# Editing a minibinder against a CHAD domain-containing protein

The target is a CHAD domain-containing protein from Bacteroidota.

Target sequence: MKAIPLPEIKKELKTLSTQEIEALCLRLARFKKENKELLTYLLFESHNESGYIETVKQYMDDEFDLINTDSYFYIRKSVRKILRNVKKFIRYSQKKETEVELLIYFCGKLKDFKPSINRSTQLFNMYNRQIALAKKTIDKLHEDLQYDYNLMLQEL

Starting minibinder: GKKRKISKKEKKELRKIYRPVLKIFHGLHMAYLIEKARHYRTKRKAEEEPGNAGFQKEYREAKKIYKIYKIINEIAQKAREKFHKGYRALMAR

The two are predicted to dock like this:
Amino acid sequence: MKAIPLPEIKKELKTLSTQEIEALCLRLARFKKENKELLTYLLFESHNESGYIETVKQYMDDEFDLINTDSYFYIRKSVRKILRNVKKFIRYSQKKETEVELLIYFCGKLKDFKPSINRSTQLFNMYNRQIALAKKTIDKLHEDLQYDYNLMLQEL
Amino acid sequence: GKKRKISKKEKKELRKIYRPVLKIFHGLHMAYLIEKARHYRTKRKAEEEPGNAGFQKEYREAKKIYKIYKIINEIAQKAREKFHKGYRALMAR
């Protein structure tokens, strides 16, 4: 089922009171966990992006430390989940600097992970794909930022 | 230095304990963010209507609570760092 285009939705939203808009936002927050998480970012985190970035880095630290290392099957499953969540957290921010910071941090965690990701083709390929994505995203940043992030990336 | 090795069973138990502790730290940080938002919201209202005694009272109360949660959050972050470092040292054995 196809939704009404955003421009038409915008027109209808403009006719609503503040109270009606609040009710719609709350209905969206209750509808999906990700909507609630996005509103949390927008209302409580977005004015302090560096704090948000640190929160996501802490998430990665914690989840990587909780990985069951008994087999590469468990490791791959856990790392995929972590990456999926990090990608989600990046989408909430939509800031390219945040994306680069978090992708570089994720890749650093993978590079330093024991047992080595080099023994798993799937993890090694995932690592390289995120490195490539980070490079592409750096190219979209202001020139001054590109130099510093490329230096960080070279150390990976 | 290596100390006594941690068995697979012991590592599994440590992971079971570690995750709930992380939830506690996360909860404290979320509470801090909520009180921080309330502080600035009440501050804006009090500045927009300086003569509104209700808004001034709400701002003073929210400010006190925010200061407390700011200290709690700082302590919790330092405790989390120490707990995390100890956990990693144990898991590396």

All structures and binding effects here are computed predictions, not measurements.

## Step 1: H84R

Computed against the starting design, H84R is positive for binding. On the binder's second helix, H84 lies against target D61 and D65 and hydrogen-bonds to D65. Arginine forms salt bridges with both. Its long, positively charged side chain probably suits this acidic patch well enough to offset the nearby target K109. This variant becomes the template for further edits.

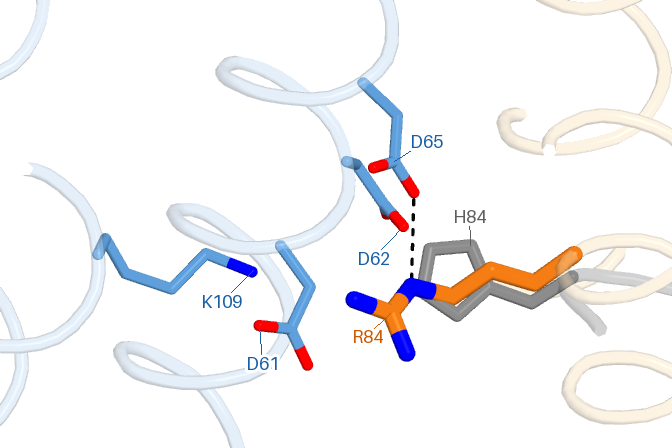
H84R near target D61, D62, D65 and K109, with the old side chain gray, the new one orange and target residues blue. Here and below, any dashes link polar atoms that lie close in one sampled model; a bond that most other predictions lack is treated as absent in the text.

## Step 2: R19Y

Benchmarked against the template, R19Y ranks far lower for predicted binding. Binder R19, on the first helix, pairs with target E63 and rests against target L66. Tyrosine loses the salt bridge and only grazes L66, suggesting that a rigid ring fits poorly where a flexible chain lay. R19 stays.

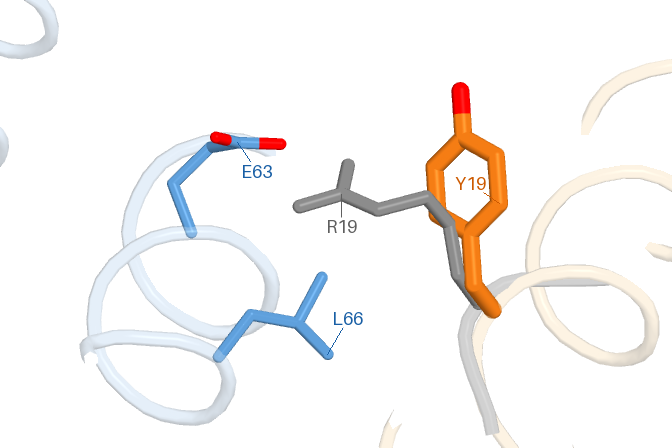
R19Y with target E63 and L66.

## Step 3: R84F

Should R84F be made, recognition of the target is expected to deteriorate sharply. The salt bridges to target D61 and D65 vanish, and phenylalanine finds no lasting contact. Binder Y87 picks up target L66, but binder R80 loses a hydrogen bond to the backbone of target Q58. A nonpolar ring presumably has little to offer these carboxylates, and the edit is dropped.

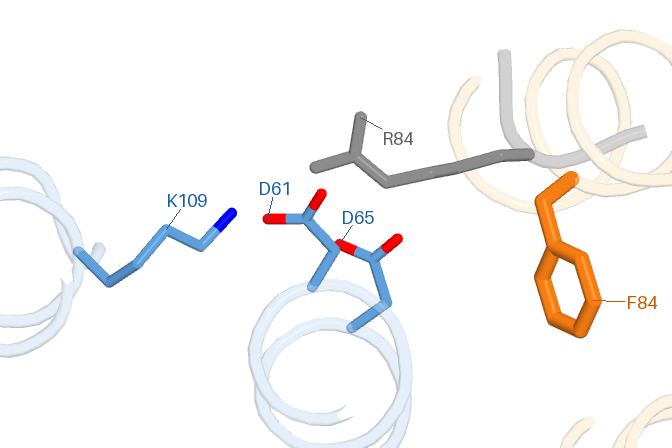
R84F with target D61, D65 and K109.

## Step 4: Y87Q

Relative to the template, Y87Q computes as strongly negative for binding. Binder Y87, on the second helix, lies against target D65 and hydrogen-bonds to its backbone. Glutamine merely brushes D65 and L66. It can form hydrogen bonds too, but probably lacks the reach and broad face needed here. Y87 stays.

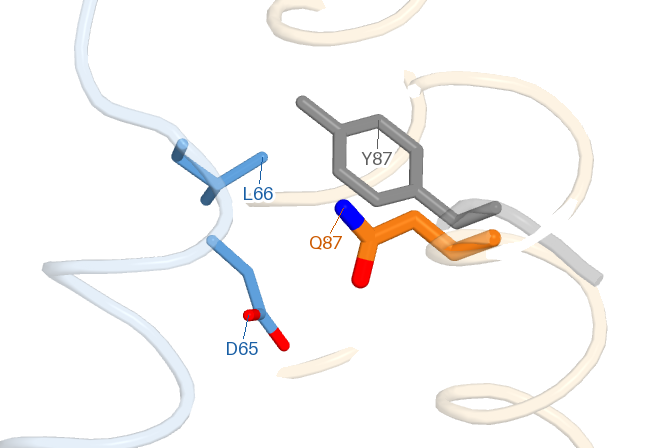
Y87Q with target D65 and L66.

## Step 5: K36D

The K36D variant ranks above the template for predicted binding. Binder K36, on the first helix, hardly meets target H47 and N48, whereas aspartate hydrogen-bonds to H47. Binder Y40 also settles against that loop histidine, and binder R41 bonds to the backbone of target L43. The short acid may let this end of the helix seat more closely.

Binder R19 loses its salt bridge to target E63, so that bridge alone may not explain step 2. K36D joins the template.

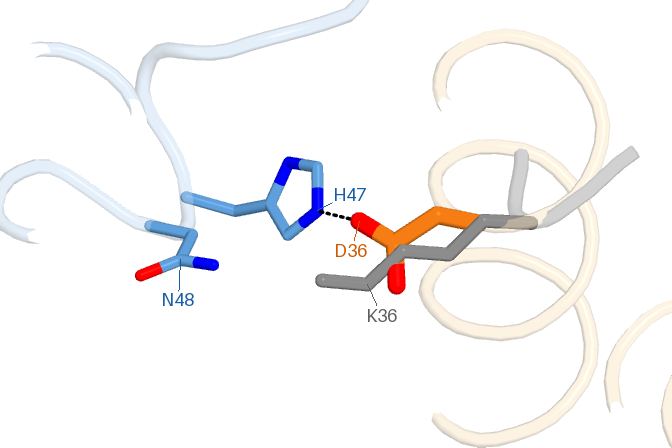
K36D with target H47 and N48.

## Step 6: L14A and R80K

With L14A and R80K made together, recognition is predicted to improve. Neither leucine nor alanine at binder position 14 holds a contact with the target. On the second helix, K80 keeps the arginine's hydrogen bond to target Q58 and salt bridge to target D62, but no longer lies against Q58. Binder R84 gains a hydrogen bond to Q58, perhaps because lysine leaves it room. Neither edit can be credited separately, and both enter the template.

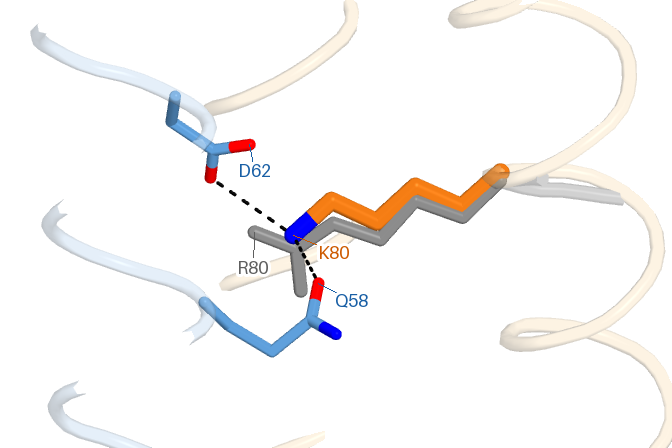
R80K with target Q58 and D62.

## Step 7: K8R and E81H

Computed against the template, K8R plus E81H is about flat for binding. Binder R8 retains the lysine's contact with the target loop residue D70 and adds a salt bridge. Binder H81 gives up the glutamate's faint contact with target Q58. An extra bridge at the edge of the interface, probably exposed to water, may be worth little. Neither edit is kept.

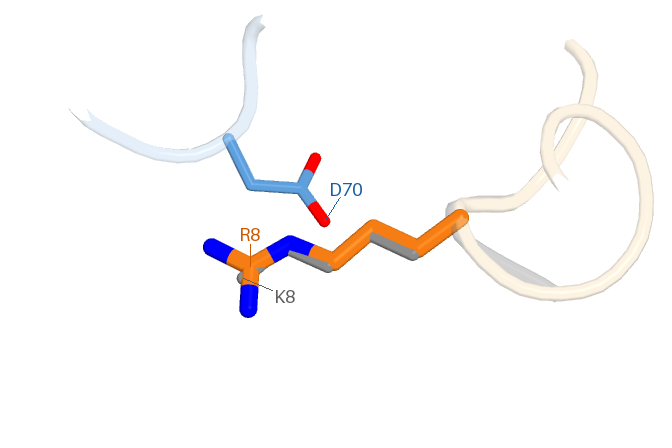
K8R with target D70.

## Step 8: Y18M

Y18M ranks roughly level with the template for predicted binding. Binder Y18, on the first helix, only skims target D65 and L66, while methionine makes a firmer nonpolar contact with L66. Elsewhere, binder I34 meets target F44, and binder R84 loses its bridge to target D61. The gains and the loss may cancel. Y18 stays.

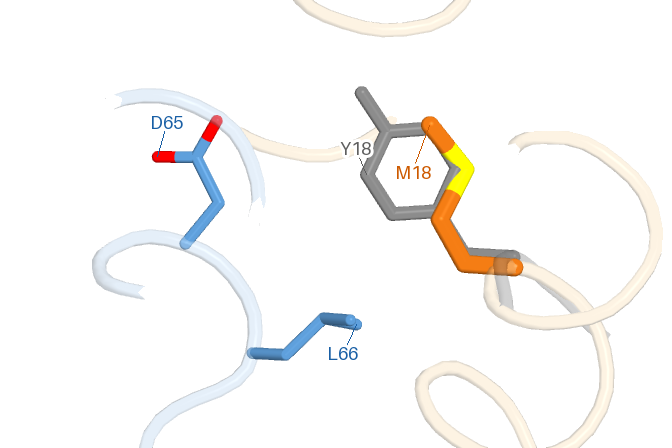
Y18M with target D65 and L66.

## Step 9: R84Q

Should R84Q be made, recognition is expected to continue largely unaltered. Binder R84 by now bonds to target Q58 and forms salt bridges with D61, D62 and D65. Glutamine offers only a hydrogen bond to D62. Binder Y18 engages target D65 and L66, while binder L22 leaves L66 and binder K80 loses its bond to Q58.

The contacts don't readily explain so little change, but positive charge appears not to be essential at 84. The template keeps arginine.

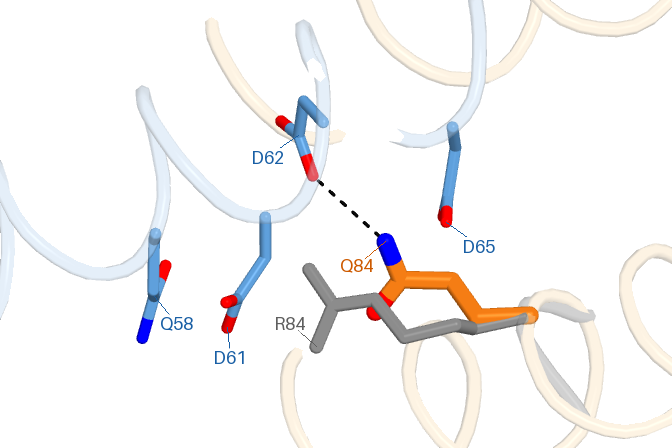
R84Q with target Q58, D61, D62 and D65.

## Step 10: R84K

In the computed comparison with the template, R84K is negative for binding. Lysine preserves the links to target Q58 and D62 but loses D61 and D65. As with glutamine, binder Y18 engages target D65 and L66, and binder L22 loses L66. Lysine's compact amino group probably cannot span the patch as arginine does, though why it fares worse than glutamine is unclear. R84 stays.

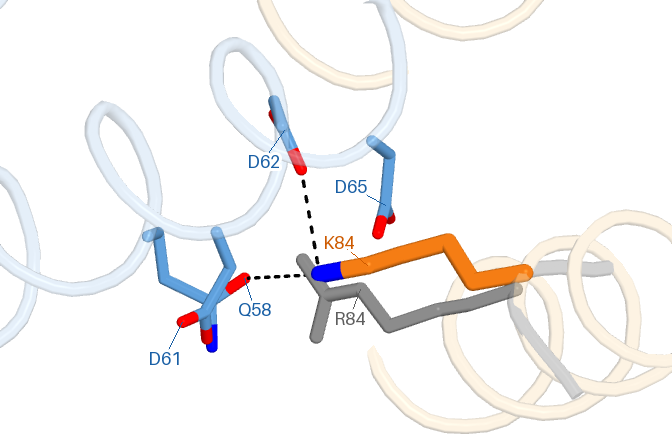
R84K with target Q58, D61, D62 and D65.

## Step 11: L22P and R88H

Benchmarked against the template, L22P with R88H ranks lower for predicted binding. Binder L22 touches target D62 and L66; proline keeps only D62 and may distort the first helix. On the second helix, H88 replaces the arginine's salt bridge to target D65 with a hydrogen bond. Binder K80 and R84 also release target Q58, and binder K8 leaves target D70. Either edit could be responsible, and both are dropped.

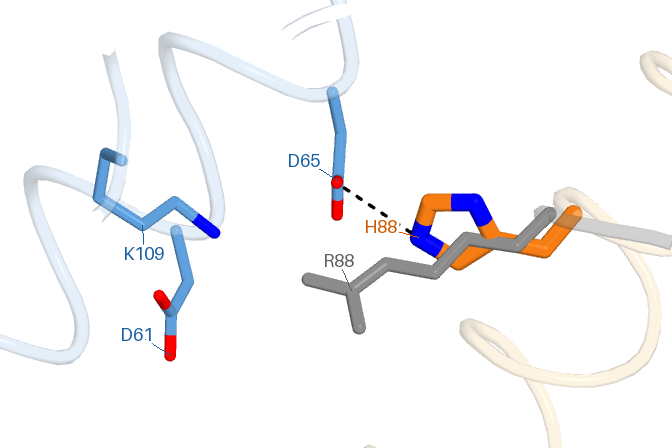
R88H with target D61, D65 and K109.

## Step 12: E81H

With E81H alone, predicted recognition stays much as it is. The marginal contact between binder position 81 and target Q58 disappears, and binder I34 meets target F44. This suggests that E81H was not masking a benefit from K8R in step 7. The template is unchanged.

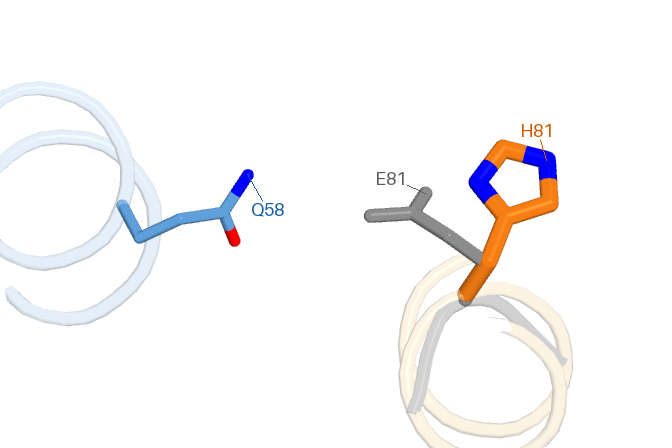
E81H with target Q58.

## Step 13: R15K and R88I

Computed against the template, R15K plus R88I is negative for binding. Binder R15, on the first helix, lies along target L66 and N68. Lysine loses N68 but stays on L66 and bonds to its backbone. Binder I88 still touches target D65 but cannot form a salt bridge.

Binder Y18 and I34 gain contacts, while binder K8 leaves target D70 and binder R84 loosens from target Q58 and D61. As in step 11, losing R88 is a plausible but unisolated cause. Neither edit is kept.

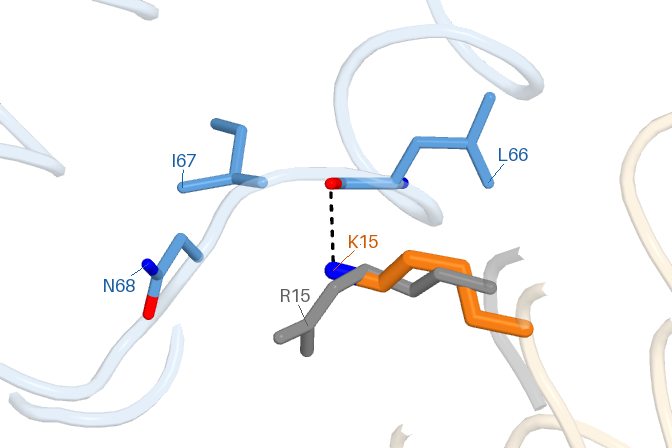
R15K with target L66, I67 and N68.

## Step 14: H29L and Q77M

The H29L and Q77M variant ranks about equally with the template for predicted binding. Leucine cannot keep binder H29's hydrogen bond to target T55, and binder position 77 stays at the fringe of target Q58. Binder K80 and R84 lose their bonds to Q58, R84 loses its bridge to target D61, and binder I34 gains target F44. These polar links seem individually dispensable. The template stands.

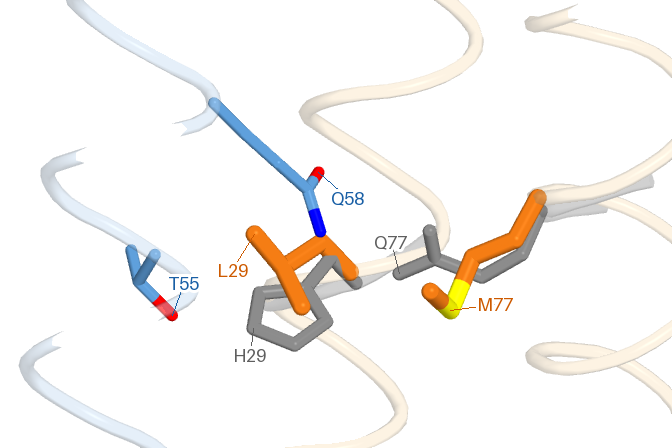
H29L and Q77M with target T55 and Q58.

## Step 15: Y18H and Y87K

Should Y18H and Y87K be made, recognition is predicted to deteriorate. Binder H18 rests against target L66, but binder K87 loses the tyrosine's backbone hydrogen bond and scarcely reaches target D65, despite its complementary charge. Binder R19 regains target E63, while binder K8, R15 and R84 shed contacts. Step 4 makes the loss of Y87 the likelier cause, though this pair cannot establish it. Both edits are dropped.

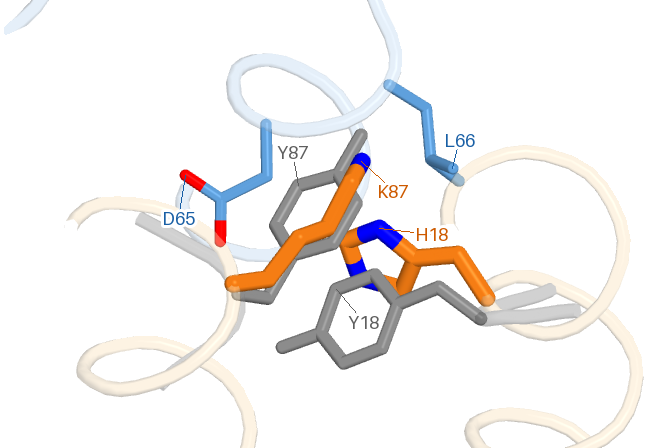
Y87K and Y18H with target D65 and L66.

## Step 16: Q77S

Relative to the template, Q77S computes as essentially flat for binding. Binder Q77, on the second helix, has only a glancing contact with target Q58, and the shorter serine has none that persists. There seems to be little to lose here. Q77 stays.

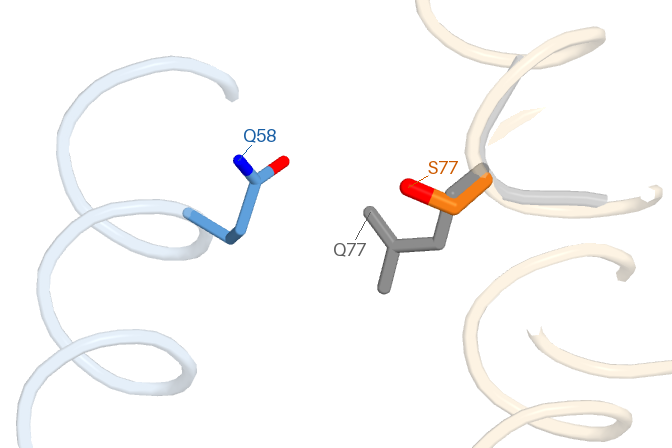
Q77S with target Q58.

## Step 17: R41Y and R84H

Benchmarked against the template, R41Y with R84H ranks far lower for predicted binding. Binder Y41 retains the hydrogen bond to the backbone of target L43 but loses the arginine's snug contact with that residue. Binder H84 touches target D61 and hydrogen-bonds to D62, giving up the salt bridges and the bond to Q58. Binder Y18 gains contact with target D65 and L66. Reversing step 1 probably contributes, but R41Y may too. Neither edit is kept.

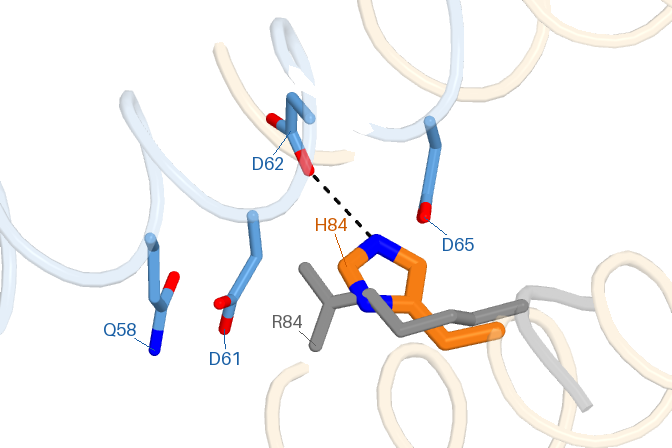
R84H with target Q58, D61, D62 and D65.

## The final design

The best design is the template from step 6, carrying L14A, K36D, R80K and H84R. Its predicted binding is far better than that of the start, and its interface is modelled with confidence.

Final sequence: GKKRKISKKEKKEARKIYRPVLKIFHGLHMAYLIEDARHYRTKRKAEEEPGNAGFQKEYREAKKIYKIYKIINEIAQKAKEKFRKGYRALMAR

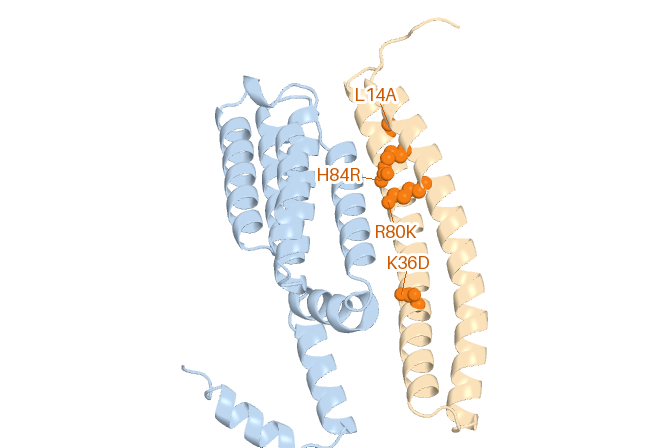
The whole final complex, with the target pale blue, the binder pale orange and side chains that differ from the start as orange spheres.

## What this target wants from a binder

The predictions favor polar, mostly basic side chains facing target D61, D62 and D65. Arginine at binder position 84 spans this patch, flanked by K80 and R88. Glutamine at 84 does about as well, but lysine and histidine fare worse and phenylalanine far worse, so charge alone is a poor guide. Position 87 favors tyrosine, which lies against target D65 and bonds to its backbone.

On the first helix, the models favor long or aliphatic side chains around target L66, supplied by binder R15, R19 and L22. Farther along, they prefer aspartate to lysine at 36, bonding to target H47, with binder Y40 and R41 also engaging the target's L43 to H47 stretch. The edits tried at binder 8, 29, 77 and 81, and methionine at 18, make little predicted difference.

The predictions argue most clearly against tyrosine at 19, phenylalanine at 84 and glutamine at 87. Proline at 22 and replacing R41 or R88 also look risky, although those edits appear only in pairs.